How does a protein grip a surface where greasy leucine side chains lie among charged glutamates and arginines? It has to cover the hydrocarbon without leaving buried polar groups short of partners. That was the problem for a nanobody directed at a YCII-related domain-containing protein from Alcanivoracaceae.

Here was the target: MKYLCLVYIDEQRLAALPRQALDRLAADSAAYDSALQQRHCVLDARCLRSAQLATTVRPGHPDANVPLITDGPYADTSEQLSGYMLIEAGDLDQAIRIAAQIPAGALGCVEIRPLGP

And here was the starting nanobody: QVQLQESGGGLVQTGGSLRLSCKASGRTSSVIITAWSRQAPGKQREFVASIITKTRRTYYSGSVKGRFTVSRDNAKETVYLQMNDLKPEDSAVYYCAAVAETPSYTLFGYRQYWGRGTQVTVSS

Backbone model:
């Protein structure tokens, strides 16, 4: 079964990291990526550009013939979508174990969404 | 690479004000967050304030909230820390830090850069 792991990072926690903690997270992320590649369970993974560069589009705005377009992410929160990992896992328990070890998730959370049929 | 230069530190009396500057140079377009931290002798470095580059959303530690204000001048690539109602407990070396995006094949594509610091001393 395929699961989409959505990685959210709290921008305040990222801003407040000491130098050594940020460097350790970068190293841990590289190590975990290598371990997952050897297991062949990752179908796709991307680090997203900052949510500050997001554009939100709302089609069908009632006051206009064109969609409503705004700068920034959909949600105005401190935890912002920063990356994704599409995985193959036998069940949700396995997906949780994979997601719980994503180092960047310690700065926020990881949301696991099963893919539709 | 991003280089940071703090300025504006000095000696000030309790209750006084000071404005610190952090000028960035190099690959500044990759900077997404600028933060101020401080370190007093014998203490751990602590977070003071931060500003998000594009949204200008700001965050403050509890000890400085209401007294300090962080702001950004995009044209000058400079972040400011306005410090009002200064107390002896605010005496420290103040450091500017930048979080920048870096190309990465992992889910953590960030690097941190630090300035050399500027001394702030608040006398009784």
């Amino acid at each position: 079964m395929k699961y989409l792991c959505l990685v959210y990072i709290d921008e305040q926690r990222l801003a407040a990291l000491p130098r050594q903690a940020l460097d350790r997270l970068a190293a841990d992320s590289a190590a975990y990526d290598s371990a997952l590649q050897q297991r062949h369970c990752v179908l796709d993974a991307r680090c997203l550009r900052s949510a500050q560069l997001a554009t939100t589009v709302r089609p069908g705005h009632p006051d206009a013939n064109v969609p409503l377009i705004t700068d920034g992410p959909y949600a105005d929160t401190s935890e912002q979508l920063s990356g994704y990992m599409l995985i193959e896992a036998g069940d949700l328990d396995q997906a949780i174990r994979i997601a719980a070890q994503i180092p960047a998730g310690a700065l926020g959370c990881v949301e696991i969404r099963p893919l539709g049929p | 690479q991003v280089q940071l230069q703090e300025s504006g530190g000095g000696l000030v009396q309790t209750g006084g004000s000071l404005r610190l500057s952090c000028k960035a140079s190099g690959r500044t377009s990759s900077v997404i967050i600028t933060a101020w931290s401080r370190q007093a002798p014998g203490k751990q470095r602590e977070f003071v304030a931060s500003i998000i580059t594009k949204t200008r959303r700001t965050y403050y530690s509890g000890s400085v909230k209401g007294r300090f204000t962080v702001s950004r001048d995009n044209a000058k690539e400079t972040v400011y820390l306005q410090m009002n109602d200064l107390k002896p407990e605010d005496s420290a070396v103040y450091y500017c830090a930048a979080v920048a995006e870096t190309p990465s094949y992992t889910l953590f594509g960030y690097r941190q850069y630090w300035g050399r610091g500027t001394q702030v001393t608040v006398s009784s």

All the structures were modelled, and their binding was computed rather than measured. Numbering runs sequentially along each chain, not by an antibody scheme, and every change was in the binder.

The first design changed isoleucine 33 to arginine and glutamate 101 to aspartate. Ile33, in the CDR1 loop, rested against the target's Leu14 and Ala15, while Glu101, in CDR3, formed a salt bridge with target Arg49 and a hydrogen bond to the neighbouring Ser50 backbone. Under these changes, predicted affinity moved sharply downward. No reliable binding arrangement emerged; charge on a nonpolar patch or an acid with shorter reach could have been responsible.

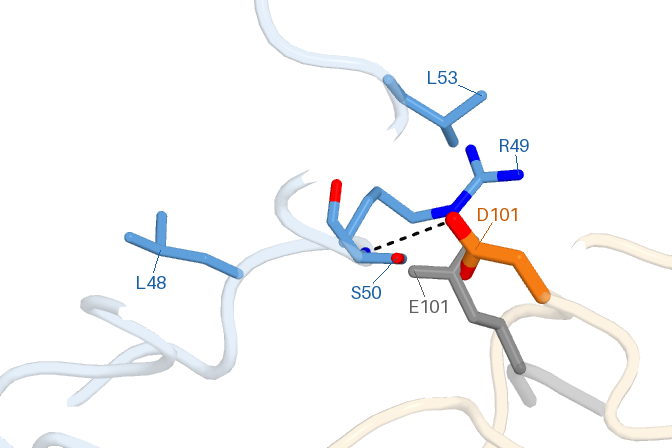
Glutamate 101 to aspartate, with the old side chain gray, the new one orange, and target residues including Arg49 and Ser50 blue. These views use one predicted model apiece and draw its polar contacts as dashes; the text counts only contacts that most of the models share.

Next came alanine 35 to phenylalanine in CDR1 and lysine 54 to serine in CDR2. Ala35 grazed target Ala15, and Lys54 lay against target Gln52 and Leu53. We'd expect this variant to bind far more weakly than the parent sequence. Its placement was uncertain, perhaps through crowding at 35 or lost packing at 54.

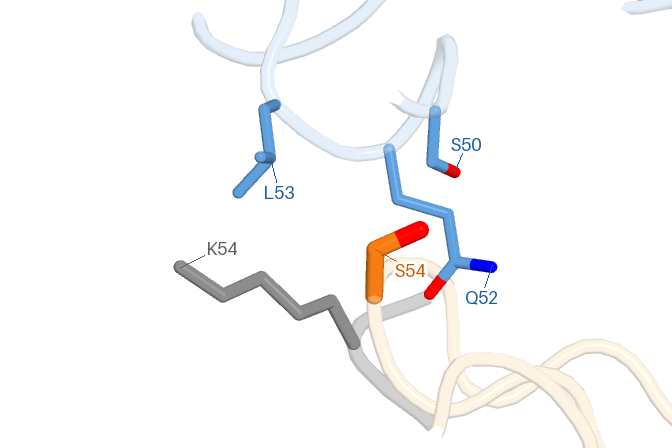
Lysine 54 to serine, overlaid on the parent pose near target Gln52 and Leu53.

Another design changed isoleucine 52 to glycine in CDR2 and tyrosine 105 to serine in CDR3. Ile52 touched target Glu11 and Gln52, while Tyr105 skimmed target Asp33. So here was the deal: it was predicted to bind better, and became the parent sequence. Binder Arg57 and Tyr59 lost their polar bonds to target Glu11, but binder Thr55 gained a backbone hydrogen bond to target Gln52. Glycine may have let the loop resettle, though either change could have contributed.

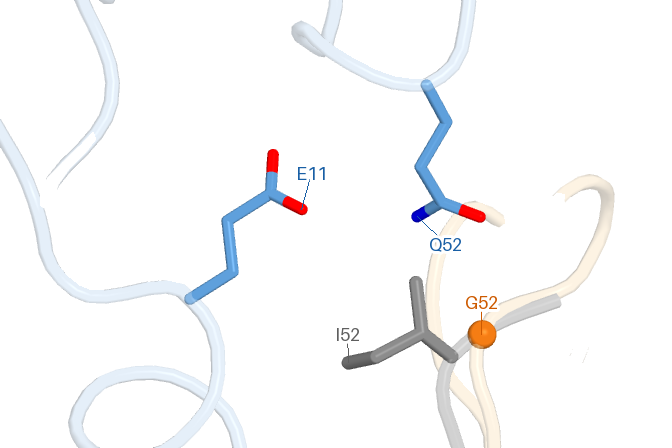
Isoleucine 52 to glycine beside target Glu11 and Gln52.

Then came serine 105 to glutamate and arginine 111 to glycine, at CDR3 positions that only brushed target Asp33 and Leu22, respectively. With these applied, modelled binding was greatly reduced. Glu105 found no lasting partner and Gly111 still brushed Leu22, so the contacts explained little. Repulsion from Asp33 or a floppier loop was possible.

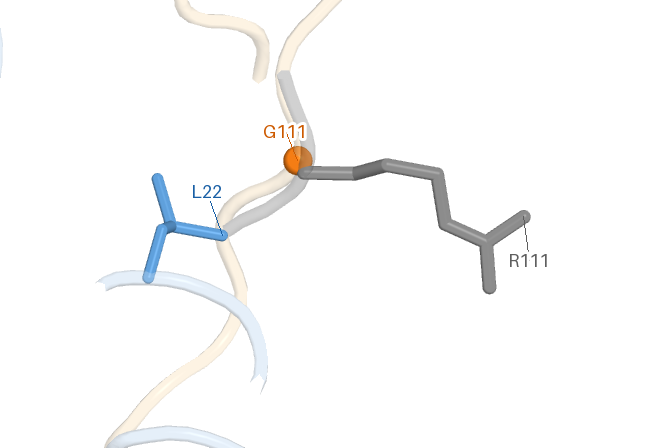
Arginine 111 to glycine near target Leu22.

The next design combined serine 50 to arginine in CDR2 with tyrosine 110 to aspartate in CDR3. The serine hydrogen-bonded to target Gln12, and the tyrosine covered target Ile9 and Leu14. The predicted interface afterward was much less stable. No convincing complex formed, plausibly because arginine needed more room or aspartate was costly to bury against hydrocarbon.

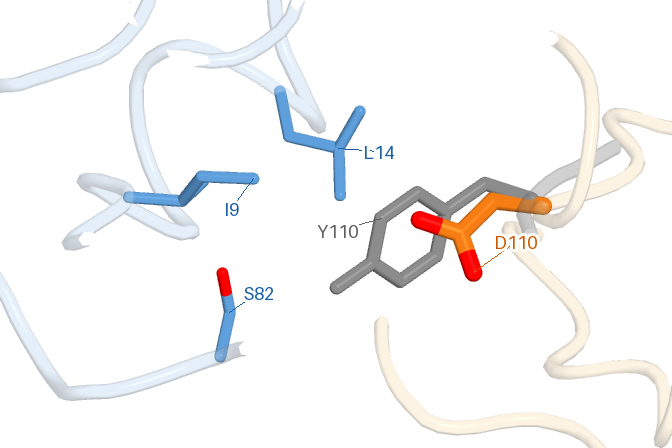
Tyrosine 110 to aspartate, overlaid on the parent pose near target Ile9 and Leu14.

Isoleucine 33 to asparagine was paired with glutamate 101 to tyrosine. Ile33 now touched target Glu11 and Ala15, and Glu101 still held target Arg49. The computed binding outlook was strongly negative. The binder had no dependable position, possibly reflecting the removal of both a hydrophobic contact and a charge pair.

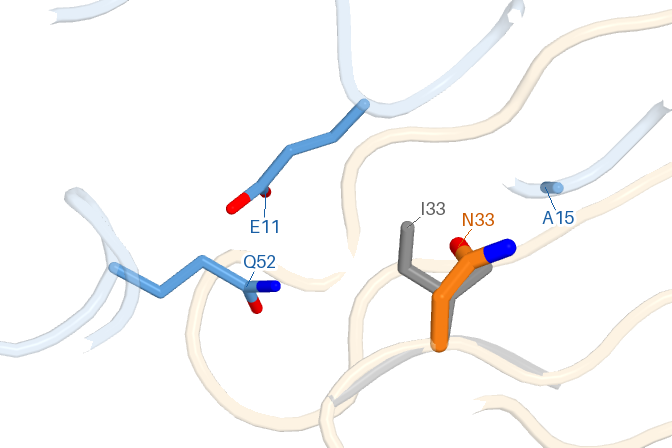
Isoleucine 33 to asparagine, overlaid on the parent pose near target Glu11 and Ala15.

Isoleucine 33 to valine came with phenylalanine 108 to tyrosine. Ile33 met target Glu11 and Ala15, while Phe108, in CDR3, nestled among the target's helical Leu14, Leu22, Leu25 and Ala26. Under this pair, predicted affinity moved downward. Val33 touched target Glu11 and Gln12, and Tyr108 shifted toward target Ile9, Ser29, Cys47 and Ser82, as binder Thr106 and Leu107 lost contacts. The added hydroxyl may have suited the leucine cluster poorly, though valine's part could not be separated.

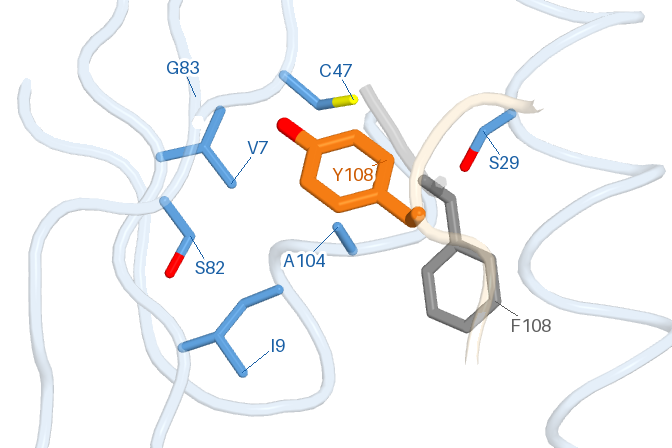
Phenylalanine 108 to tyrosine among target Ile9, Ser29, Cys47 and Ser82.

Next were tyrosine 59 to histidine in CDR2 and glutamine 112 to glutamate in CDR3. Tyr59 leaned on target Gln12; Gln112 touched target Leu22 and hydrogen-bonded to the target's Leu17 backbone. We'd expect binding far weaker than the parent sequence's. No trustworthy arrangement appeared. Perhaps the smaller ring packed poorly, or glutamate could not replace the amide as a hydrogen bond donor.

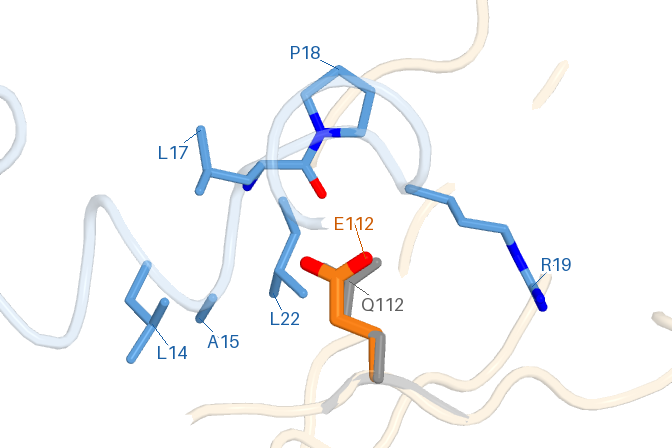
Glutamine 112 to glutamate, overlaid on the parent pose near target Leu17, Arg19 and Leu22.

Another design changed lysine 54 to tyrosine and glutamine 112 to serine. The lysine lay along target Gln52 and Leu53, and the glutamine reached target Leu17 and Leu22. Here the story was better predicted binding, and both changes were carried forward. Tyr54 kept lysine's packing and its backbone hydrogen bond to Gln52, while Ser112 only grazed target Arg19 and Leu22. A ring may have offered a firmer packing surface, but the contacts did not clearly explain the gain.

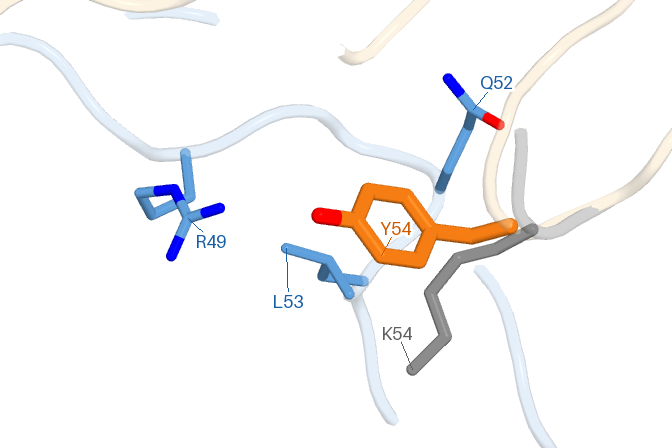
Lysine 54 to tyrosine beside target Arg49, Gln52 and Leu53.

Glycine 52 to asparagine and threonine 53 to serine followed in CDR2. Gly52 skimmed target Gln52, to which Thr53 made a backbone hydrogen bond. With these applied, predicted binding was greatly reduced. Asn52 bonded to target Glu11, but binder positions 32, 53 and 54 all lost their backbone bonds to Gln52, suggesting that this network outweighed the new contact.

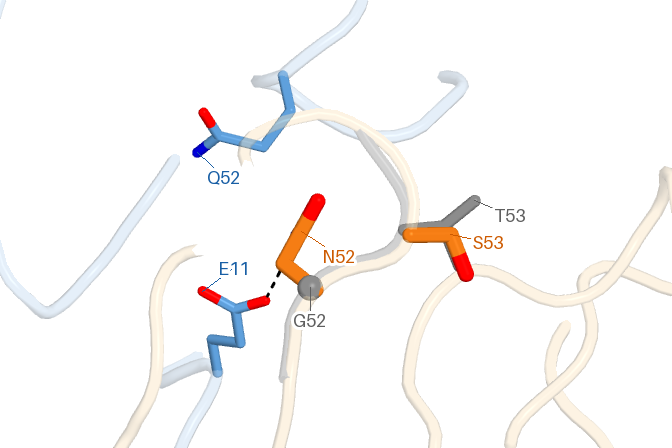
Glycine 52 to asparagine and threonine 53 to serine near target Glu11 and Gln52.

In CDR1, serine 29 to aspartate accompanied isoleucine 32 to leucine. The serine had no regular partner; Ile32 touched target Ser50 and made a backbone bond to target Gln52. The resulting interface was predicted to be less stable. Asp29 stayed unengaged and Leu32 kept both contacts, but binder Thr55 lost a hydrogen bond to Gln52, hinting at a disturbance passed between loops.

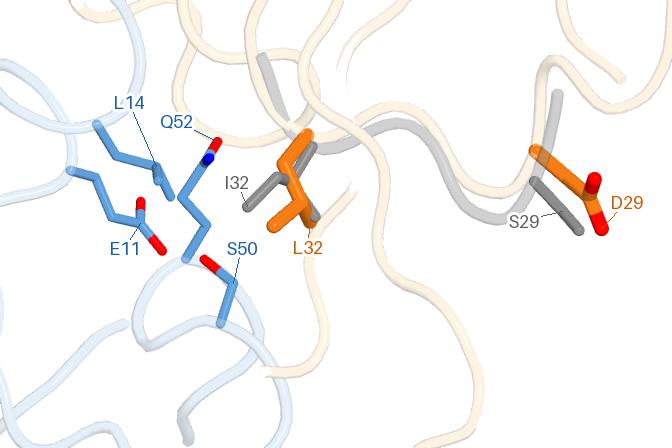
Isoleucine 32 to leucine and serine 29 to aspartate, with target Ser50 and Gln52.

In CDR3, valine 99 to isoleucine accompanied glycine 109 to proline. Val99 rested on target Leu14, and Gly109 scarcely reached target Cys47. The computed binding outlook was positive, and this became the parent sequence. Ile99 kept Leu14, Pro109 settled against Cys47, and binder Phe108 picked up target Leu107. Extra hydrocarbon and a stiffer loop may both have helped.

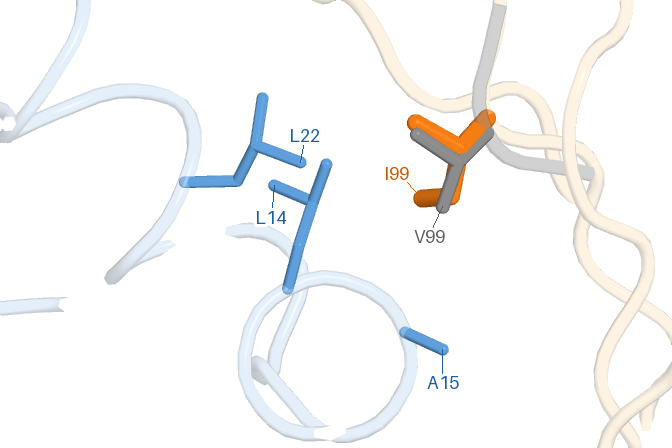
Valine 99 to isoleucine near target Leu14, Ala15 and Leu22.

Then came serine 105 to aspartate and tyrosine 110 to phenylalanine. Ser105 brushed target Asp33, and Tyr110 covered target Leu14. Under these changes, predicted affinity hardly moved, and the parent sequence stayed. Both contacts persisted, suggesting that the hydroxyl at 110 was dispensable and that an acid at 105 was not necessarily harmful.

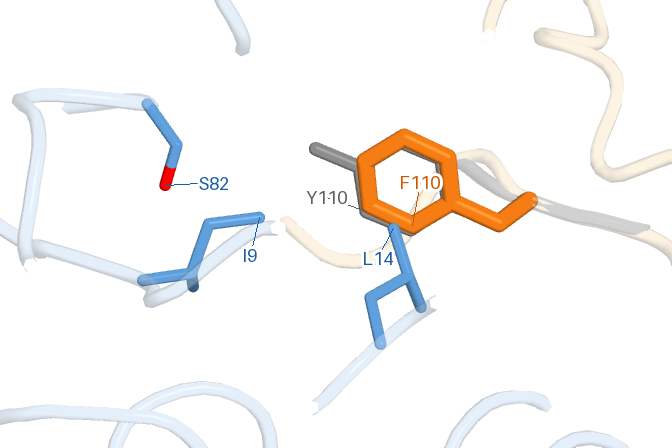
Tyrosine 110 to phenylalanine near target Ile9, Leu14 and Ser82.

Isoleucine 33 to proline was tried with serine 112 to arginine. Ile33 contacted target Glu11 and Ala15, while Ser112 skirted target Arg19 and Leu22. We'd expect much weaker binding than the parent sequence's. The binder could not be placed with confidence; proline may have distorted CDR1, or the new arginine may have repelled Arg19.

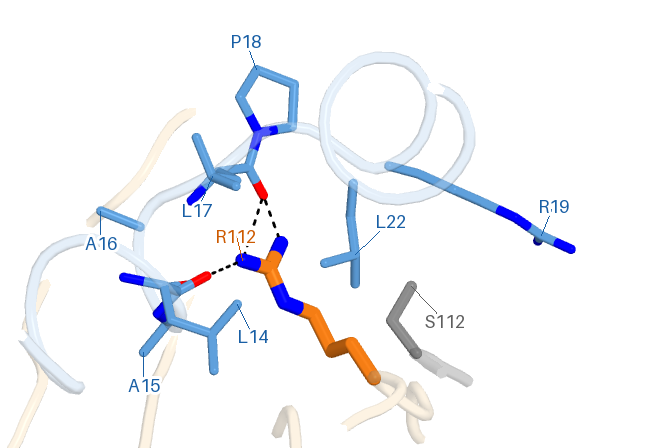
Serine 112 to arginine near target Leu17, Arg19 and Leu22.

Next came glycine 52 to lysine and threonine 106 to serine. Gly52 grazed target Gln52, and Thr106, in CDR3, sat against target Ser29 and Ala30. The upshot was about the same predicted binding, so the parent sequence stayed. Lys52 formed a salt bridge with target Glu11, while Ser106 kept only Ser29 and binder Thr55 lost a hydrogen bond to Gln52. Gains and losses may have cancelled, and position 52 apparently did not have to be small.

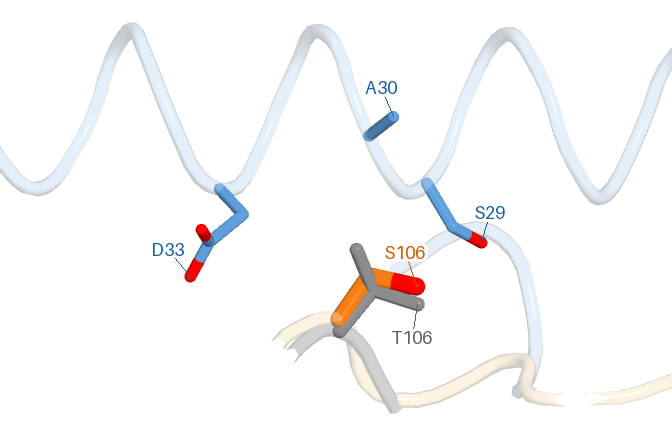
Threonine 106 to serine beside target Ser29, Ala30 and Asp33.

Serine 50 to leucine was paired with serine 112 to asparagine. The former serine lightly touched target Ala15, the latter target Arg19 and Leu22. With these applied, modelled binding was reduced. Leu50 met target Gln12 and Asn112 bonded to the target's Leu17 backbone, but binder Ile33 and Phe47 both lost Ala15. The added bulk may have displaced existing packing.

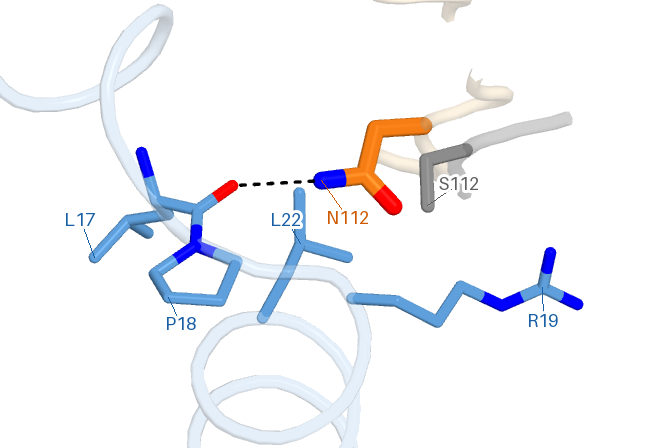
Serine 112 to asparagine near target Leu17, Arg19 and Leu22.

The best design therefore carried isoleucine 52 to glycine, lysine 54 to tyrosine, valine 99 to isoleucine, tyrosine 105 to serine, glycine 109 to proline and glutamine 112 to serine. It was predicted to bind far better than the start, through a confidently modelled interface.

Its sequence was: QVQLQESGGGLVQTGGSLRLSCKASGRTSSVIITAWSRQAPGKQREFVASIGTYTRRTYYSGSVKGRFTVSRDNAKETVYLQMNDLKPEDSAVYYCAAIAETPSSTLFPYRSYWGRGTQVTVSS

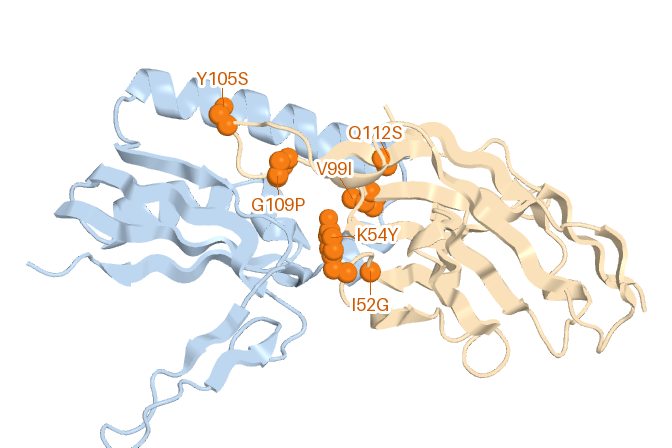
The whole final complex, with the target pale blue, the binder pale orange, and side chains that differ from the start as orange spheres.

So what did this target want? The predictions favored hydrophobic cover for its helical leucines, supplied by binder Phe108, Ile99 and an aromatic ring at 110, with binder Ile33 and Phe47 over target Ala15. Binder Leu107 and Pro109 lay against the target's strands. The favored polar anchors were backbone hydrogen bonds from binder positions 32 and 53 to 55 to target Gln52, binder Glu101 and Tyr54 engaging target Arg49, and binder Arg57 pairing with target Asp76.

Because the changes came in pairs, individual blame remained an inference. Still, the predictions favored keeping Ile33 and Glu101, and avoiding charge on the nonpolar patches, extra bulk at binder position 50, and new contacts bought at the cost of the backbone bonds to target Gln52.